# Side chains at a nanobody interface with a DUF4157 protein

Our target is a DUF4157 domain-containing protein from Cytophagales.

Target sequence: MKFKGFLLNVSFLWVEGMAFFPFILLRHKSPDRFLLNHERIHLKQQLELGLILFYIWYLTEYLIRLARYRKHYLAYLHISFEKEAYQNQGDLDYLKTRTFWAFWKYL

Starting nanobody, numbered sequentially rather than by an antibody scheme: EVQLVESGGGLVQPGGSLTLSCAASGFTFSDYNMAWYRQAPGKKRELVAFIAGEYTPSYMDSVKGRFTISRDNAKNSVYLQMNSLRAEDTAVYYCAAYNFFGGLKSWGQGTLVTVSS

Predicted complex (target, then binder):
Amino acid sequence: MKFKGFLLNVSFLWVEGMAFFPFILLRHKSPDRFLLNHERIHLKQQLELGLILFYIWYLTEYLIRLARYRKHYLAYLHISFEKEAYQNQGDLDYLKTRTFWAFWKYL
Amino acid sequence: EVQLVESGGGLVQPGGSLTLSCAASGFTFSDYNMAWYRQAPGKKRELVAFIAGEYTPSYMDSVKGRFTISRDNAKNSVYLQMNSLRAEDTAVYYCAAYNFFGGLKSWGQGTLVTVSS
Repeated sequence: MKFKGFLLNVSFLWVEGMAFFPFILLRHKSPDRFLLNHERIHLKQQLELGLILFYIWYLTEYLIRLARYRKHYLAYLHISFEKEAYQNQGDLDYLKTRTFWAFWKYL
Repeated sequence: EVQLVESGGGLVQPGGSLTLSCAASGFTFSDYNMAWYRQAPGKKRELVAFIAGEYTPSYMDSVKGRFTISRDNAKNSVYLQMNSLRAEDTAVYYCAAYNFFGGLKSWGQGTLVTVSS
């Protein structure tokens, strides 16, 4: 699938960007390329799991990591979805070769 | 009060090297993602390099292999090593801090890098 997401400008967004399949919500009209690629990796994850299951899994991992690390930043960084996205956001061609359920490798 | 102070800019010949530094204060530095941006005259500000935690840093294509971002949490500092400089690298370079939800926390005031013969 070559879907890149529908870009929506949401000026009151509390973060720079947020993936909510099929949309990418952006605080600013001209997003950084790394931010955009990061959110597109999340769209692929959401497509694979479905939106509801993605967020349930996301929250569950967050809580498990929070219990382990006792620090929100470390919990966030160690969520498998975020590890995949941060590690690969700099490769703008990553989604061309991304395997099904690639986030699994980052658990 | 959050502060980011860039330094290390200057005039350099093409092919030369510079190391930019950014000293941070007023927040828990280790809890933030860090980035370098640059803005050339008449151009939009663009993301040069981004570092989150211990993950592989991200670089714009034109600087890959020439620039290296690093951080030292003990010194509350982030660095940009710039090698093989070209005239198109001439810009004001800004340090940026992002909270872990991806929101921009702060910008520095910038340091000018001029690459000219």

All structures and binding effects here are computed predictions, with no experimental measurements behind them.

## The CDR3 loop

We begin with F to P at position 100, and this variant scores above the starting design. The phenylalanine lies against the target's H72, Y73 and Y76. Proline keeps both tyrosine contacts, while the binder's neighbouring F101 settles against H72 and Y76. Proline restricts the backbone, so it may hold the loop in a shape that suits both residues. This becomes our reference, the best design so far, on which we build.

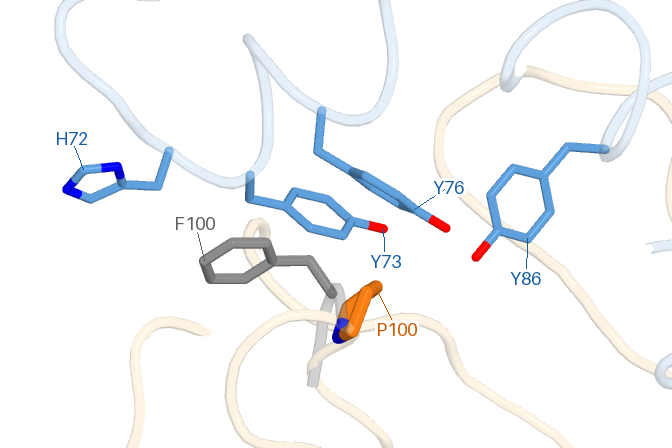
F to P at position 100, with the old side chain in gray, the new one in orange, and target residues H72, Y73, Y76 and Y86 in blue. Here and below, any dashes link polar atoms that lie close in one sampled model; the text follows the consensus of the predictions, so the two can differ.

Next comes Y to K at position 98, and the predicted effect is positive. Tyrosine rests against the target's E16, whereas lysine forms a salt bridge with the target's D32. A positive charge probably suits this acidic patch, enough to outweigh the binder's F101 losing touch with target H72. We carry K98 forward alongside P100.

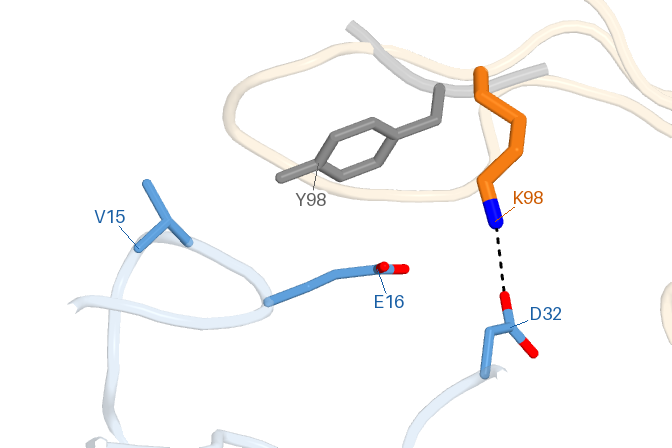
Y to K at position 98, with target residues V15, E16 and D32.

## The margins of CDR2 and CDR1

In CDR2, Y to F at position 59 scores about level with the reference. Either ring only grazes the target's F34, so the hydroxyl that distinguishes them appears to have little work to do. We keep the tyrosine.

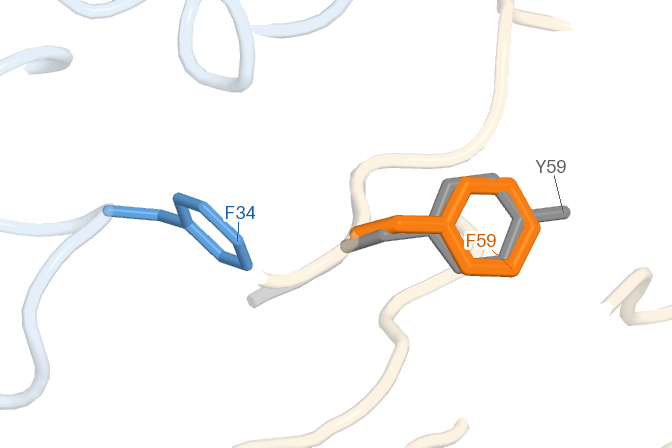
Y to F at position 59, with target residue F34.

Over in CDR1, D to E at position 31 has an essentially neutral predicted effect. Both acids touch the target's Y73, and the longer glutamate also makes a salt bridge with its K71. Meanwhile, the backbone of binder G102 loses a hydrogen bond to target R27. These changes may cancel, or a salt bridge at the margin may be worth little. The reference stays.

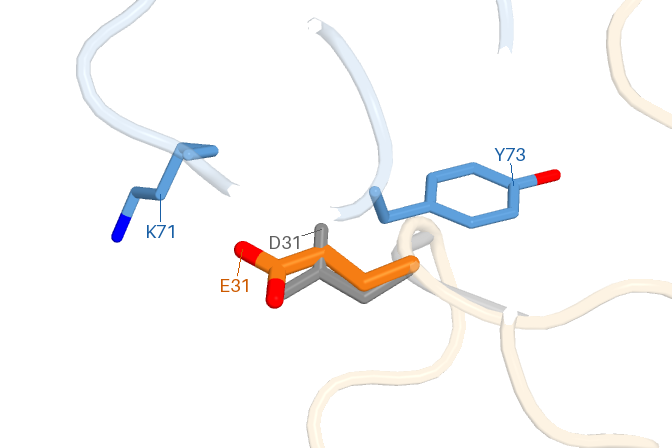
D to E at position 31, with target residues K71 and Y73.

## CDR2 and CDR3, facing the target's Y86 and R27

Now take A to V at position 52 together with G to W at position 102. The pair scores below the reference. In CDR2, valine keeps alanine's contact with target Y86 and adds L77. In CDR3, tryptophan preserves the backbone hydrogen bond to target R27 and reaches W14. Yet the binder's N33 and F50 both lose their hold on target Y86. The added bulk may disturb the existing fit, though we cannot say which substitution is responsible. Neither is kept.

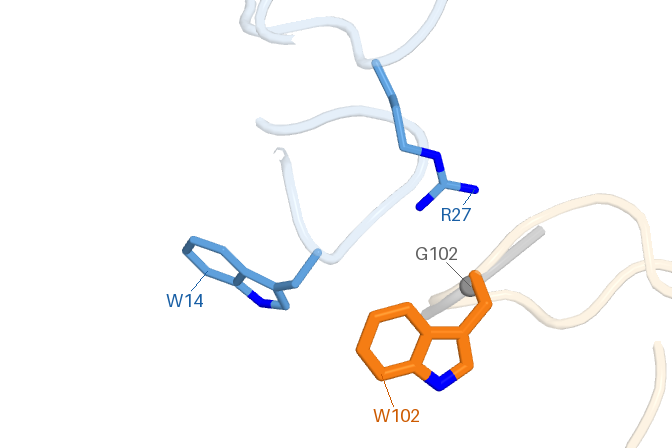
G to W at position 102, with target residues W14 and R27.

Combine Y to L at position 55 with G to S at position 102, and the predicted effect is positive. Leucine gives up tyrosine's hydrogen bond to the backbone of target L77 but still lies against K83, Y86 and Q87. Serine retains glycine's backbone bond to target R27.

Elsewhere, binder G53 gains a backbone hydrogen bond to target Y73 and binder F101 returns to target H72, while the binder's T56 and S58 each lose a hydrogen bond. Perhaps the loops seat more comfortably, but the credit belongs to the pair. Both substitutions enter the reference.

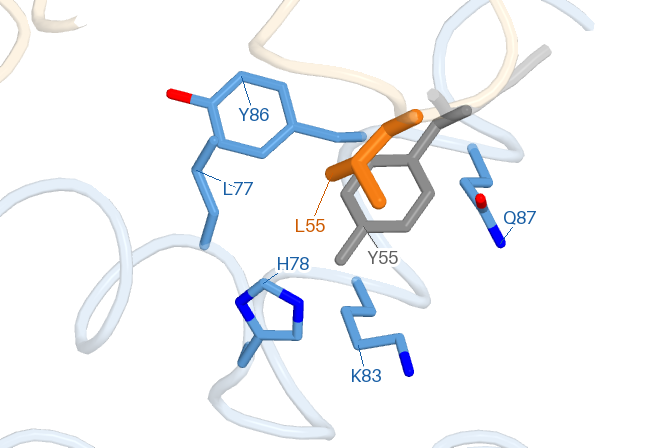
Y to L at position 55, with target residues L77, H78, K83, Y86 and Q87.

## CDR1 and CDR2, along the target's helices

With Y to I at position 32, in CDR1, the variant scores about the same as the reference. This position hydrogen bonds to the target's Y73 through its backbone, which isoleucine can do too. That probably explains the tolerance, and we leave the tyrosine in place.

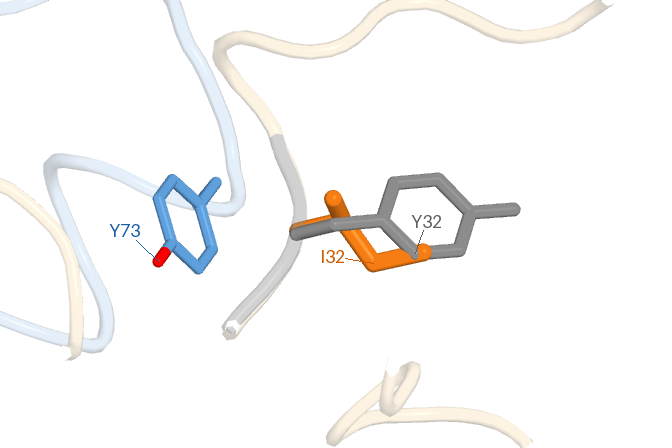
Y to I at position 32, with target residue Y73.

For E to G at position 54, in CDR2, the predicted effect is negative. Neither residue touches the target consistently, so direct contacts do not explain it. Further away, the binder's D31, Y37 and L47 lose contacts and, although A52 and M60 gain some, its D61 comes near the like-charged D91 of the target. Glycine's flexibility may let the whole binder shift. We retain E54.

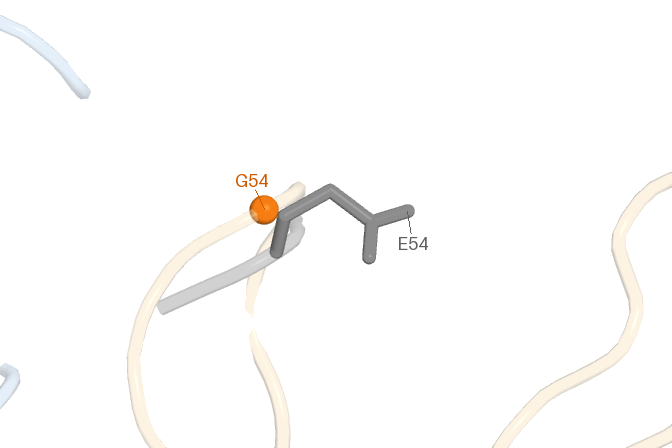
E to G at position 54, with no target residue near enough to be drawn.

What about Y to I at position 59? It makes no appreciable predicted difference. Tyrosine brushes the target's F34 and G90, and isoleucine brushes only F34. Binder T56 regains a hydrogen bond to target Q87 without evident benefit. An aromatic ring seems dispensable here, and the reference is unchanged.

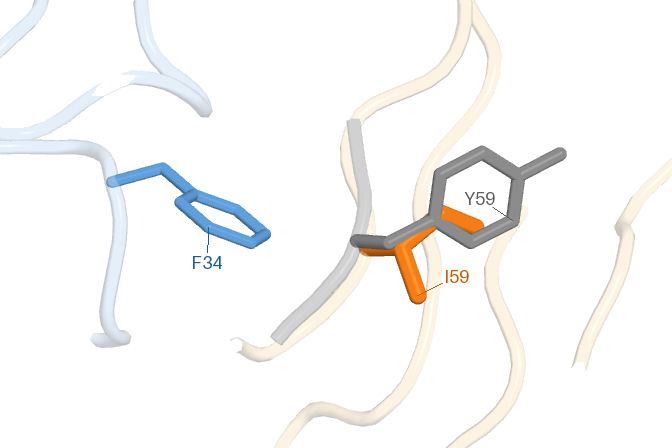
Y to I at position 59, with target residue F34.

G to K at position 53 scores far below the reference. Glycine's backbone hydrogen bonds to the target's Y73. With lysine, the binder cannot be placed reliably, so we have no new contacts to interpret. A plausible reading is that this close approach leaves no room for a long side chain, or needs a backbone shape that favors glycine. G53 stays.

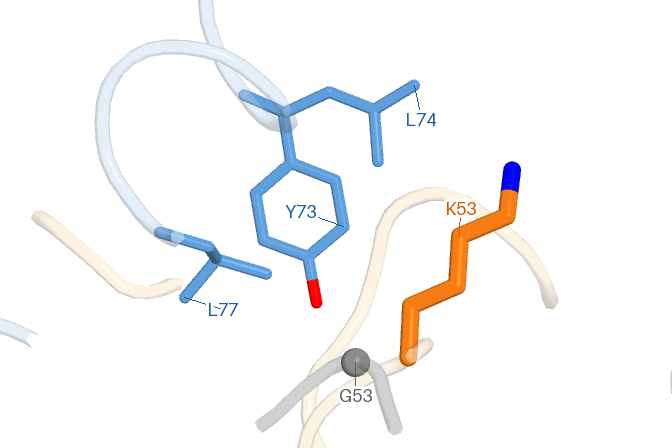
G to K at position 53, with target residues Y73, L74 and L77.

## CDR3 and the surrounding loops

Here we pair S to R at position 58 with P to V at position 100, and the predicted effect is strongly negative. In CDR2, serine touches the target's F34 and hydrogen bonds to Q89; arginine instead engages Q87 and G90. Valine meets the same target tyrosines as proline, Y73 and Y76. The binder's framework residues Y37, E46 and L47, however, lose interactions with target D32 and R33. A long arginine, a less constrained CDR3, or both may dislodge that patch. We keep neither substitution.

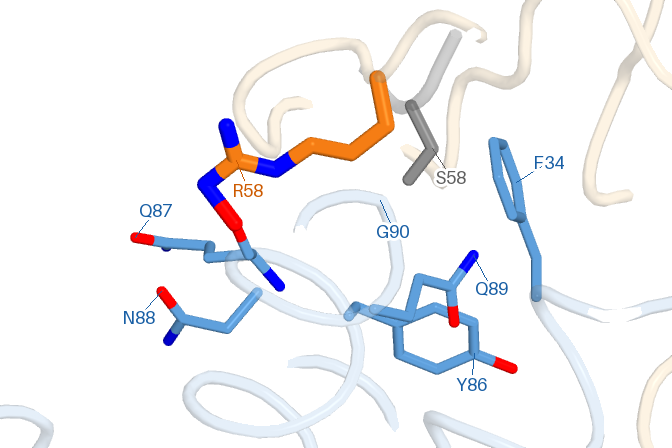
S to R at position 58, with target residues including F34, Q87, Q89 and G90.

F to M at position 101 scores on a par with the reference. Phenylalanine lies against the target's H72, Y73 and Y76, while methionine meets its Y62 and Y76. Binder S102 loses a hydrogen bond and binder T56 gains one. A flexible hydrophobic chain seems an adequate replacement for the ring, but without a gain we stay with F101.

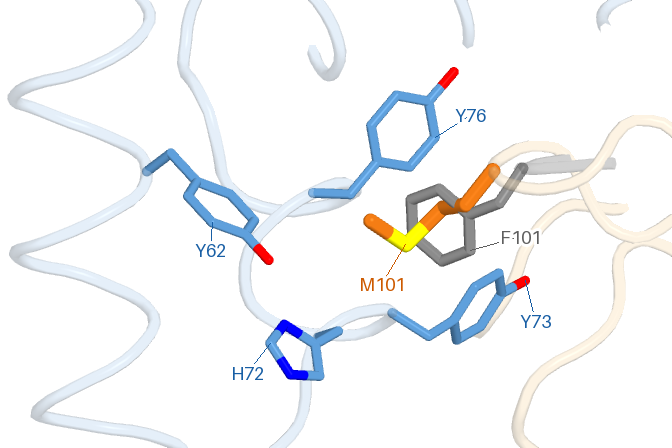
F to M at position 101, with target residues Y62, H72, Y73 and Y76.

The variant carrying S to F at position 30 and G to D at position 103 scores below the reference. In CDR1, serine hardly reaches target Y73, whereas phenylalanine finds K71 and L74. In CDR3, aspartate touches target R27, but glycine's backbone hydrogen bond is gone and no salt bridge replaces it. The binder's L47 and S58 also lose hydrogen bonds. The new packing apparently fails to repay these losses, though the two effects cannot be separated. Both substitutions are set aside.

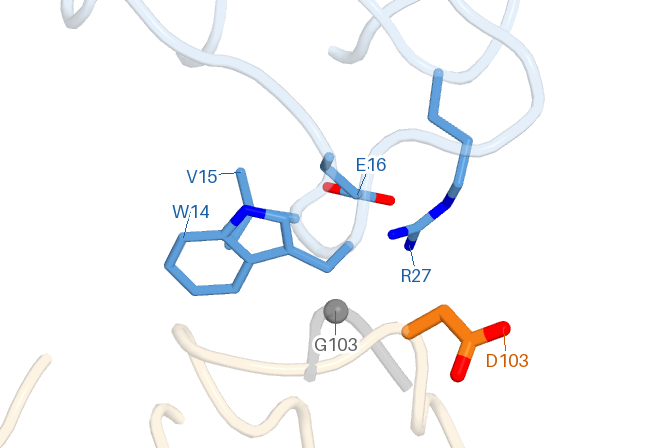
G to D at position 103, with target residues W14, V15, E16 and R27.

## CDR2 against the target's K83, Y86 and Q87

Consider L to V at position 55, whose predicted effect is large and negative. Leucine rests on the target's K83, Y86 and Q87, while valine, just one carbon smaller, makes no lasting contact. The binder's D31, Y37 and K64 lose contacts too, and its D61 approaches the acidic D91 of the target. Since both tyrosine and leucine reach this helix, valine is probably too short. We keep leucine.

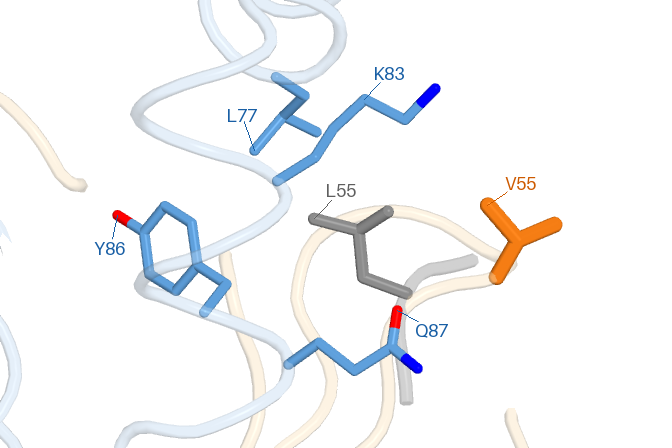
L to V at position 55, with target residues L77, K83, Y86 and Q87.

Put L to I at position 55 together with F to E at position 101, and the variant scores far below the reference. Isoleucine keeps leucine's partners and adds target L77. In CDR3, glutamate hydrogen bonds to target H72 but abandons Y73 and Y76, and the binder's P100 and G103 each lose a contact. A charge may be ill suited to that aromatic patch, although isoleucine's branching near the backbone could also contribute. Neither is carried forward.

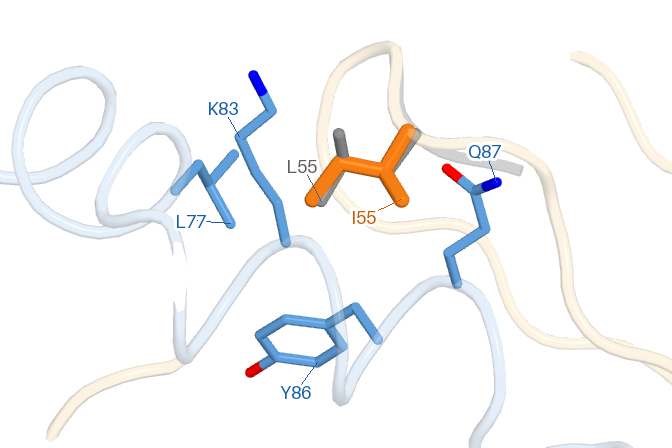
L to I at position 55, with target residues L77, K83, Y86 and Q87.

For A to W at position 52 with Y to T at position 59, the predicted effect is sharply negative. In the reference, alanine sits against target Y86, and tyrosine only skims target F34 and G90. The variant yields no trustworthy model of the complex. Position 59 tolerates phenylalanine and isoleucine, so crowding by tryptophan is the likelier cause, but neither substitution is tested alone. The reference stands.

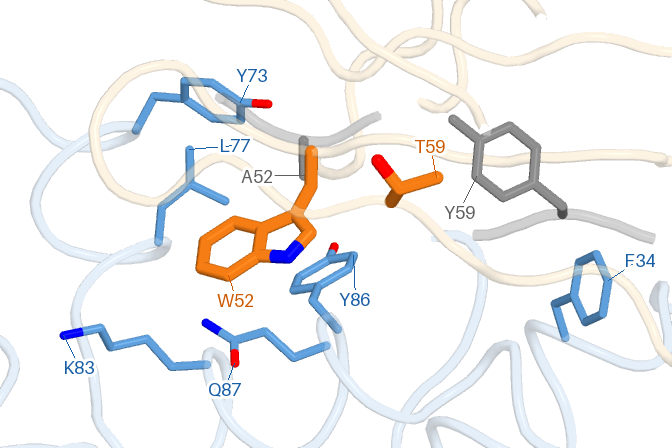
A to W at position 52 and Y to T at position 59, with target residues F34, Y73, L77, K83, Y86 and Q87.

## The whole interface

Our best design combines F to P at position 100, Y to K at position 98, Y to L at position 55 and G to S at position 102. It scores far above the start, and its interface is predicted with confidence.

Its sequence: EVQLVESGGGLVQPGGSLTLSCAASGFTFSDYNMAWYRQAPGKKRELVAFIAGELTPSYMDSVKGRFTISRDNAKNSVYLQMNSLRAEDTAVYYCAAKNPFSGLKSWGQGTLVTVSS

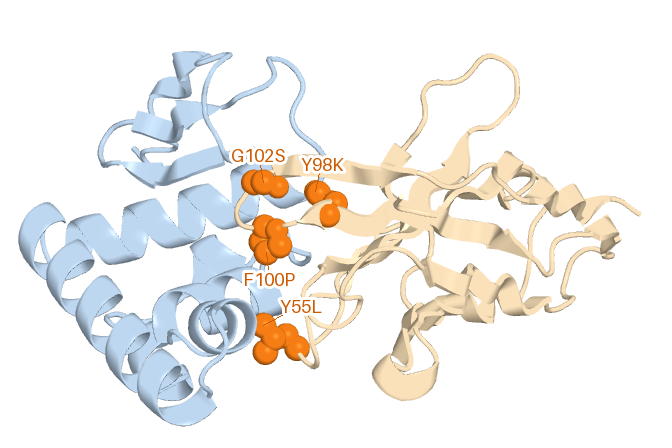
The whole final complex, with the target in pale blue, the binder in pale orange, and the side chains that differ from the start as orange spheres.

So what does this target want? In CDR3, the predictions favor lysine at 98, which in the final model joins binder K105 in pairing with the target's E16 and D32. They favor proline at 100 and a hydrophobic residue at 101, phenylalanine or methionine, against the aromatic patch around target Y76. Small residues at 102 and 103 offer their backbones to target R27.

In CDR2, the predictions favor leucine at 55, long enough to reach the target's K83, Y86 and Q87, along with alanine at 52, glycine at 53 and serine at 58. The binder's N33 and F50 support the contact with target Y86, while its Y37, E46 and L47 hold the target's D32 to F34. Binder positions 31, 32 and 59 tolerate the substitutions tried.

The predictions argue against shortening 55, placing a long side chain at 53, or putting glycine at 54. Less certainly, since the evidence comes from pairs, they disfavor bulk at 52, 58 or 102 and acids at 101 or 103. Above all, they favor side chains that fit their own patch while leaving the rest of the interface seated.